Engineer: A lone aspartate sits on a helix in this site, among hydrophobic side chains and lysines. It belongs to our target, the ribonuclease P protein component from Pseudomonadota.

The target sequence is: MKVSSLKGNAKFDSIFISNDYQIQAGPFKILLKKNRTNDLSLGLIIPKKKIALASNRNFVKRRVREIIRNEKFLGHDIIFLVKQKIKDFDKTKVKNHINNLKRKLESISNATQSNQ

The starting nanobody is: EVQLVESGGGLVQAGGSLRLSCVASGIEIDASRMAWYRQPPGNERDWVATIDDDGTDYADSVKGRFTVSRDNAKNTLYLQMNSLEPEDTATYYCWDAIDEIWGQGTLVTVSS

Here is the predicted structure of the unmutated complex.
């Protein structure tokens, strides 16, 4: 399943101003907006000052891509961002936060499908 | 405690240049995705330029004329505006995407 990048375009920034859902877990936030295509797009904002090591940023990127790679999210533009600095990067705590985001995303997807 | 304050707006003739500044407090601008927006009189707020760790991007209408940059030591975001046109007349706003904070705006008027 193809996940397109939102990085570096006006649509990416406009999602912050106009989105359908916002969810948070720990230092992480997801914005979700329905689009008019059958595409799934993902934008990632993971500043070096919030997660210093590249390996840790890549760990987060991989986990986020895994939770959104789902046919239920086709037709959506999704932004993931790190809202707060992570000083002591703990993979177990980070996994738990991302799993919490996954559960919240699934709750939104189920509600949206029920209203079809 | 998180505050963005724009300055540098004013009246300038077409073809002229201005540099806008956005001084941030309570956040570090290089730990965020920062943008400039503008609101022409009687119109909606339009995206102008964005800067983050991955680089810069610009609206087509300003590409080649405007340059966004940041000075991390001064915690200040800049917008260098060259070859100004009357259509660039607007209130310009600084925006922090992660904290979702707007500045108060600075008015730029470009006379023909």
């Amino acid at each position: 399943m193809k996940v397109s990048s939102l990085k570096g375009n006006a649509k990416f920034d406009s999602i912050f101003i106009s989105n359908d859902y916002q969810i948070q877990a720990g230092p992480f936030k997801i914005l979700l907006k329905k689009n008019r295509t059958n595409d799934l797009s993902l934008g990632l904002i993971i500043p070096k000052k919030k997660i210093a090591l590249a390996s840790n940023r890549n760990f987060v990127k991989r986990r986020v891509r895994e939770i959104i790679r789902n046919e239920k999210f086709l037709g959506h533009d999704i932004i993931f961002l790190v809202k707060q600095k992570i000083k002591d990067f703990d993979k177990t705590k980070v996994k738990n936060h991302i799993n919490n985001l996954k559960r919240k995303l699934e709750s939104i997807s189920n509600a949206t499908q029920s209203n079809q | 405690e998180v505050q963005l304050v724009e300055s540098g707006g004013g009246l300038v003739q077409a073809g002229g240049s201005l540099r806008l500044s956005c001084v941030a407090s309570g956040i570090e601008i290089d730990a965020s995705r920062m943008a400039w927006y503008r609101q022409p009189p009687g119109n909606e707020r339009d995206w102008v330029a964005t800067i983050d760790d991955d680089g810069t991007d610009y609206a087509d209408s300003v590409k080649g004329r405007f340059t966004v940059s940041r000075d991390n030591a001064k915690n200040t975001l800049y917008l260098q505006m060259n070859s100004l046109e009357p259509e660039d007349t607007a209130t310009y706003y600084c925006w922090d995407a992660i904290d979702e904070i707007w500045g108060q705006g600075t008015l730029v008027t470009v006379s023909s």

Analyst: Every structure and outcome here comes from computation, with nothing measured at the bench. Numbering runs sequentially along each chain rather than by an antibody scheme. Each round mutates the binder and compares it with the parent sequence, the best design so far.

Engineer: The binder's Ala35, in CDR1, grazes that aspartate, the target's Asp13. If you try alanine 35 to tryptophan, what do you anticipate for binding?

Analyst: A large predicted decline, with no reliable placement of the nanobody. There is probably no room for an indole there.

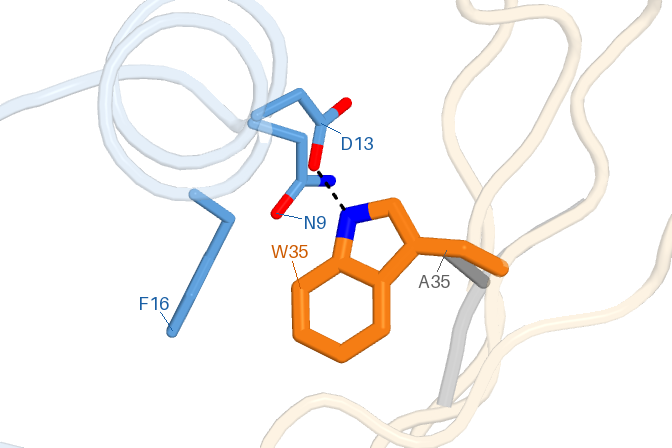
Alanine 35 to tryptophan near the target's Asn9, Asp13 and Phe16, with the old side chain gray, the new one orange and target residues blue. In every panel, a dashed line is a polar contact in that particular model; the description keeps to bonds found in a majority of the models.

Engineer: Asp30 in CDR1 rests against the target's Lys49 and forms a salt bridge with it. Is aspartate 30 to glutamate better, worse or the same?

Analyst: Better, by prediction, so it becomes the parent sequence. Glu30 still lies against Lys49, but this model lacks the salt bridge, so the contacts don't explain the gain.

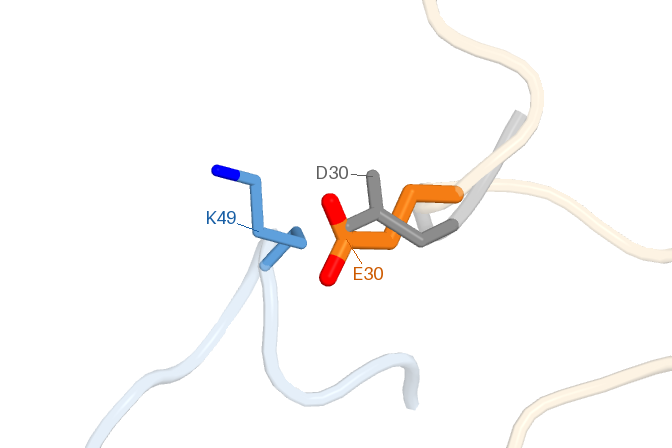
Aspartate 30 to glutamate beside the target's Lys49.

Engineer: Arg33 in CDR1 hydrogen-bonds to the target's Asn9, leans on Phe12 and pairs with Asp13. Asp53 in CDR2 touches the target's Lys48 and hydrogen-bonds to its backbone. What happens with arginine 33 to tyrosine plus aspartate 53 to glutamate?

Analyst: Predicted binding deteriorates sharply, and no dependable complex emerges. Tyrosine cannot supply a positive charge for Asp13, but this round can't separate the two mutations.

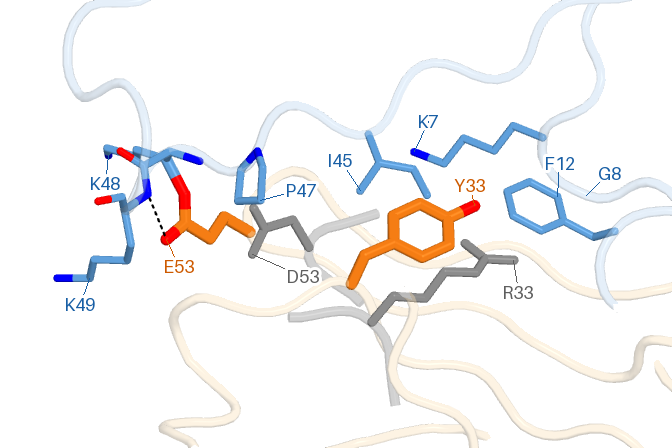
Arginine 33 to tyrosine and aspartate 53 to glutamate, with the target's Phe12, Ile45, Pro47 and Lys48.

Engineer: Glu28 in CDR1 only brushes the target's Lys49. Assume we introduce glutamate 28 to aspartate. Is binding predicted to drop?

Analyst: No, it's predicted to stay about level, and the parent sequence stands. Asp28 and Glu30 both gain salt bridges to Lys49, while the binder's Ala31 loses touch with it. Those changes may offset each other.

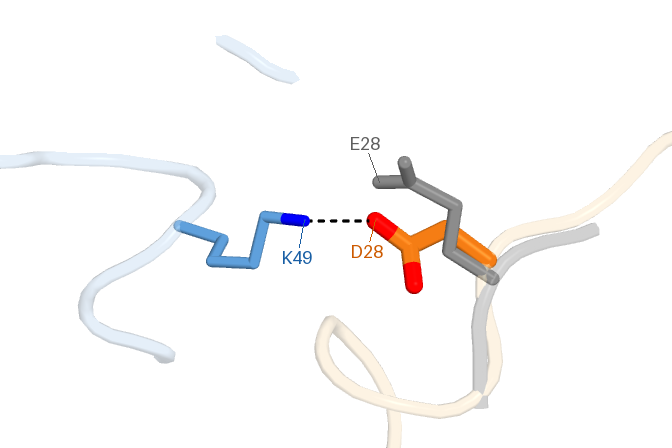
Glutamate 28 to aspartate next to the target's Lys49.

Engineer: Ala31 in CDR1 nestles against the target's Lys49 and Lys50, with its backbone hydrogen-bonded to Lys50. What would you expect from alanine 31 to lysine?

Analyst: A steep decline in predicted binding, without a trustworthy pose. A long, positive side chain beside those lysines probably brings both crowding and repulsion.

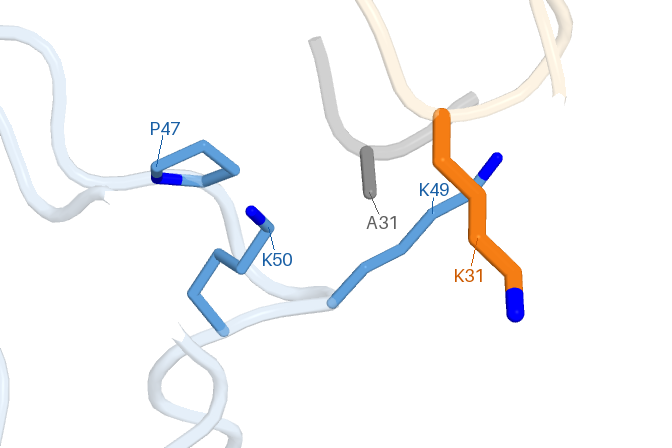
Alanine 31 to lysine near the target's Pro47, Lys49 and Lys50.

Engineer: Thr50 in CDR2 hydrogen-bonds to the target's Asp13, and Asp53 holds the target's Lys48 backbone. How does threonine 50 to isoleucine with aspartate 53 to leucine compare with the parent sequence?

Analyst: It's predicted to be far worse, and the docking becomes uncertain. Neither new side chain can hydrogen-bond, and both add bulk. Either or both could be responsible.

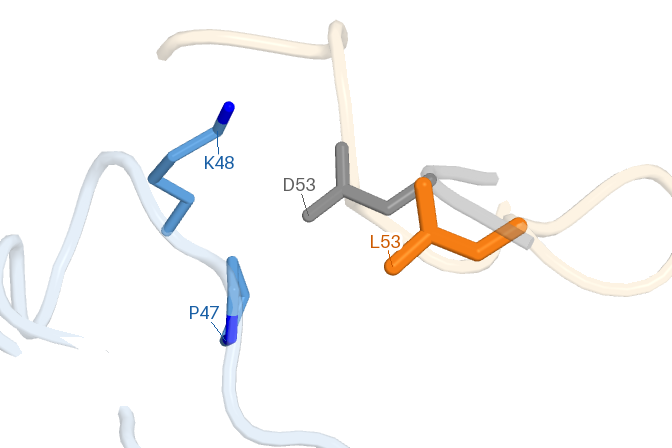
Aspartate 53 to leucine by the target's Pro47 and Lys48.

Engineer: What happens to binding with aspartate 53 to glutamate alone, at that same contact with the target's Lys48?

Analyst: It probably deteriorates, the prediction says. Glu53 keeps the backbone hydrogen bond and now touches the target's Pro47, and Glu30 gains a salt bridge to Lys49. But the binder's Ile98 loses its contact with Pro47 and its backbone hydrogen bond to Lys83. The extra methylene may shift the fit enough to disturb CDR3.

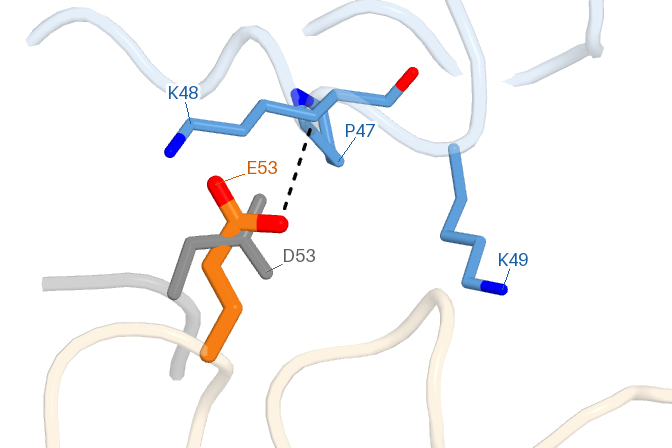
Aspartate 53 to glutamate alongside the target's Pro47, Lys48 and Lys49.

Engineer: Thr56 in CDR2 has no consistent contact with the target. Suppose we make threonine 56 to isoleucine. Does predicted binding fall?

Analyst: No, it's predicted to rise, and Ile56 joins Glu30 in the parent sequence. It makes no lasting contact either. The binder's Thr50 now touches the target's Asn9, while framework Trp47 loses a hydrogen bond to Asp13. The effect may be indirect, through how CDR2 sits, but the contacts don't settle it.

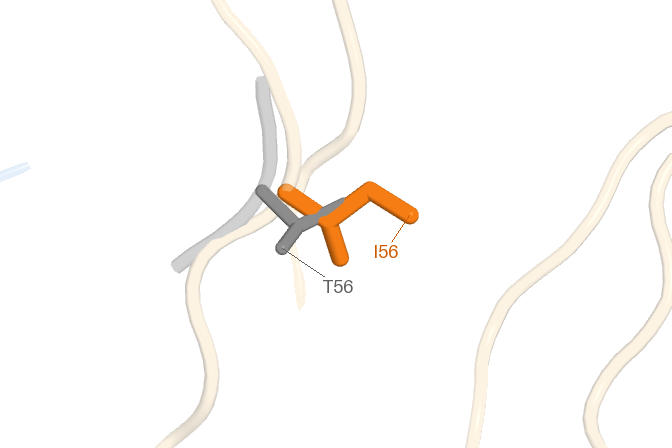
Threonine 56 to isoleucine, with no target residue close enough to draw.

Engineer: Back to Ala35, at the edge of the target's Asp13, and Asp53, against its Lys48. What do you anticipate from alanine 35 to leucine with aspartate 53 to threonine?

Analyst: A large predicted decline, with no convincing binding arrangement. Leucine may crowd position 35, as tryptophan seems to, and threonine may miss the Lys48 backbone. The pair doesn't tell us which matters.

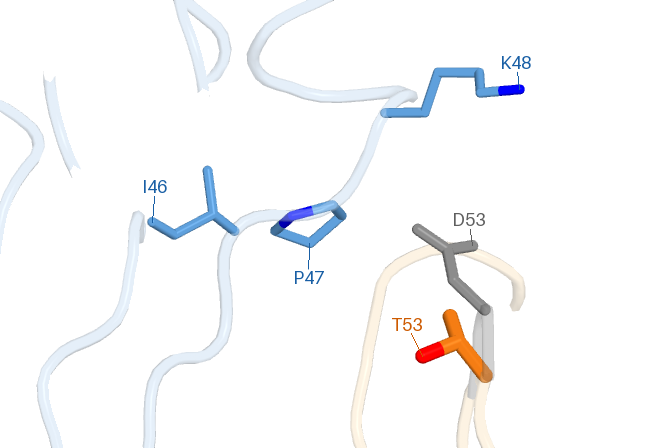
Aspartate 53 to threonine near the target's Ile46, Pro47 and Lys48.

Engineer: Arg33 still meets the target's Asn9, Phe12 and Asp13. Is arginine 33 to tryptophan, by itself, better, worse or the same?

Analyst: Much worse in the prediction, which finds no settled pose. An aromatic ring might suit Phe12, but it gives up the salt bridge to Asp13 and is much wider than arginine's chain.

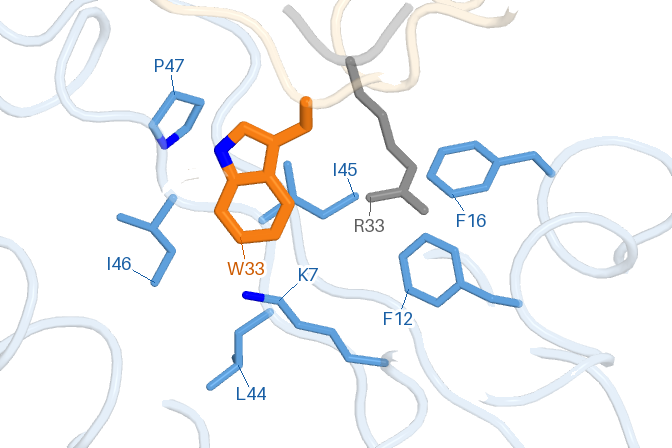
Arginine 33 to tryptophan among the target's Phe12, Phe16, Ile45 and Pro47.

Engineer: The binder's Glu30 and Ala31 both lie against the target's Lys49. What happens with glutamate 30 to threonine plus alanine 31 to glutamine?

Analyst: Modelled binding deteriorates badly, and the complex is no longer well defined. Removing an acid near the lysines could hurt, as could enlarging residue 31, but neither is isolated here.

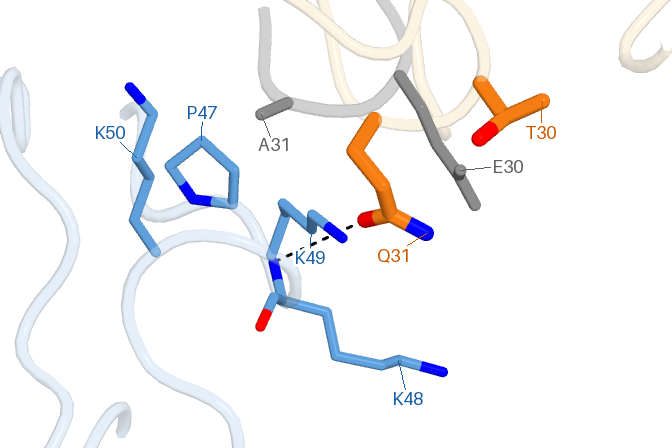
Glutamate 30 to threonine and alanine 31 to glutamine by the target's Lys48, Lys49 and Lys50.

Engineer: Ala97 in CDR3 sits against the target's Phe16, and Ala31 against its Lys49. Assume alanine 31 to isoleucine and alanine 97 to valine. Is binding predicted to drop?

Analyst: Yes, steeply, and the nanobody can't be placed with confidence. Both mutations put branched side chains where a methyl group already reaches the target. Crowding at 31 would fit the lysine and glutamine variants, though Val97 may contribute.

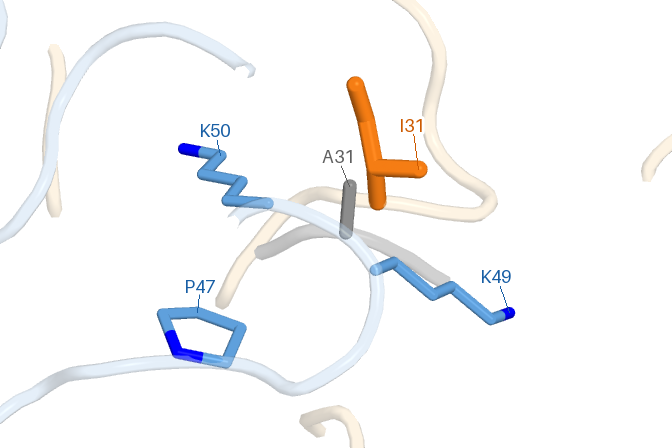
Alanine 31 to isoleucine near the target's Pro47, Lys49 and Lys50.

Engineer: What would you expect if arginine 33 to valine alone replaced the side chain that spans the target's Asn9, Phe12 and Asp13?

Analyst: A large decline in predicted binding, with no credible complex. Since small valine fares as poorly as large tryptophan, bulk alone is an unlikely explanation. Losing arginine's polar contacts fits both.

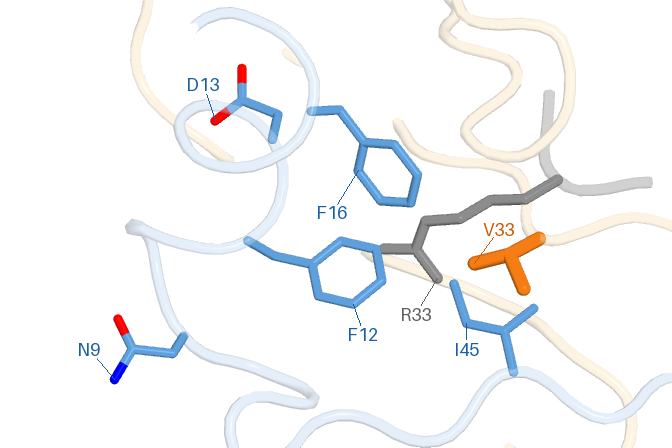
Arginine 33 to valine with the target's Asn9, Phe12, Asp13, Phe16 and Ile45.

Engineer: Take Arg33, paired with the target's Asp13, and Asp53, at its Lys48 backbone. Is arginine 33 to lysine with aspartate 53 to glutamate better, worse or the same?

Analyst: Far worse, by prediction, and the pose is unresolved even though both charges are preserved. Glu53 alone does milder harm in an earlier parent sequence, so lysine probably adds to it. Its single amine may not bridge Asn9 and Asp13 as arginine's broad guanidinium does.

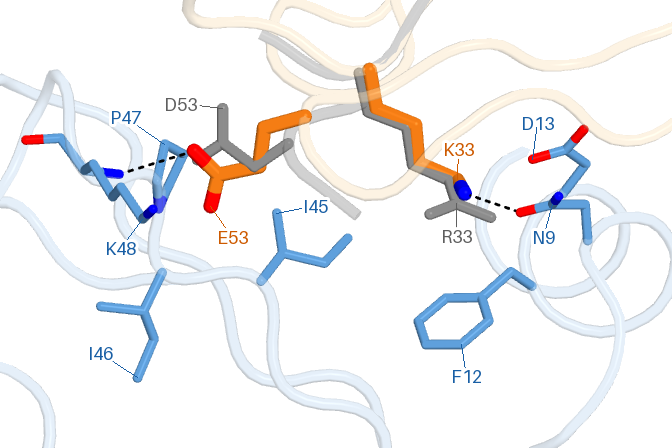
Arginine 33 to lysine and aspartate 53 to glutamate, with the target's Asn9, Phe12, Asp13 and Lys48.

Engineer: Thr50 touches the target's Asn9 and hydrogen-bonds to Asp13, while Asp99 in CDR3 just skims the target's Lys83. What happens with threonine 50 to valine plus aspartate 99 to glutamine?

Analyst: Predicted binding improves greatly, and both enter the parent sequence. Val50 keeps the Asn9 contact without the hydrogen bond, and Gln99 remains marginal at Lys83. The binder's Trp47 now rests against Asp13 and hydrogen-bonds to it, and Arg33 reaches the target's Ile45. Meanwhile the binder's Tyr37 leaves the target's Ile17, and Ile98 loses its backbone bond to Lys83.

Valine, unlike the isoleucine tried earlier, is about threonine's size, so it may preserve the fit while Trp47 takes over at Asp13. Still, neither mutation can be credited alone.

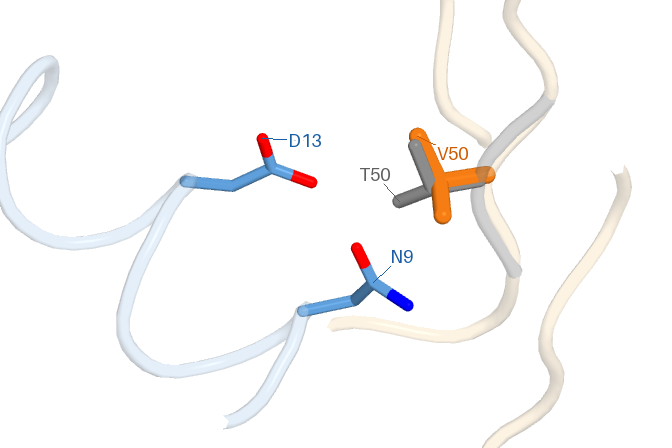
Threonine 50 to valine beside the target's Asn9 and Asp13.

Engineer: Glu100 in CDR3 lies against the target's Phe16, hydrogen-bonds to Gln22 and forms a salt bridge with Lys29. Assume glutamate 100 to aspartate. Is binding predicted to drop?

Analyst: Yes, by a lot. Asp100 holds no stable contact with the target, presumably because it is too short. Tyr37 regains Ile17, but Arg33 slips off Ile45 and Trp47 no longer nestles against Asp13.

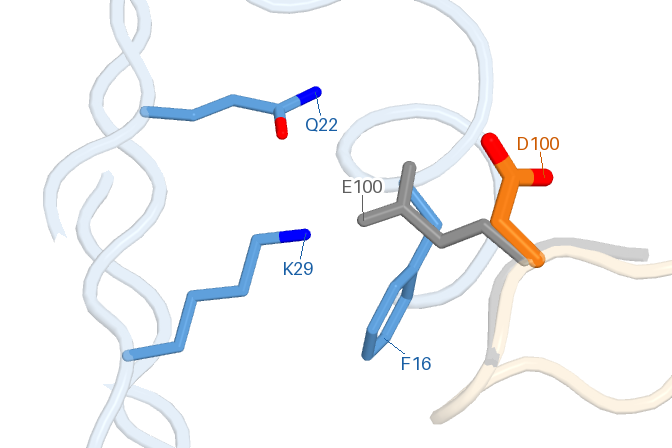
Glutamate 100 to aspartate with the target's Phe16, Gln22 and Lys29.

Engineer: Which design comes out best overall?

Analyst: The one with Glu30, Val50, Ile56 and Gln99. It has a confidently modelled interface and is predicted to bind far better than the starting nanobody.

Its sequence is: EVQLVESGGGLVQAGGSLRLSCVASGIEIEASRMAWYRQPPGNERDWVAVIDDDGIDYADSVKGRFTVSRDNAKNTLYLQMNSLEPEDTATYYCWDAIQEIWGQGTLVTVSS

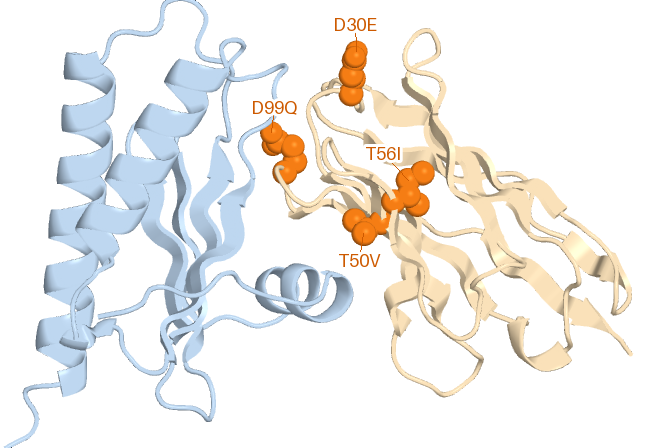
The whole final complex, with the target pale blue, the binder pale orange and side chains that differ from the start as orange spheres.

Engineer: So what does this target want from a binder?

Analyst: The predictions favor arginine at binder position 33, spanning the target's Asn9, Phe12, Asp13 and Ile45, with Trp47 also bonding to Asp13. They favor acids of the right length: aspartate at 53 for the Lys48 backbone, glutamate at 100 for Gln22 and Lys29, and glutamate at 30 near Lys49. Either acid serves at 28.

In the final model, the binder's Trp95, Ala97 and Trp102 cover the target's Phe16 and Ile17, Ile98 meets Ile45 and Lys83, and Asp57 hydrogen-bonds to Asn9, though none of these is varied alone. Isoleucine at 56 is favored, apparently indirectly, and valine at 50 and glutamine at 99 are supported only as a pair.

The predictions argue against enlarging Ala31 or Ala35, replacing Arg33, lengthening Asp53 or shortening Glu100. At this site, keeping a charge is often not enough, because the side chain also needs the right reach.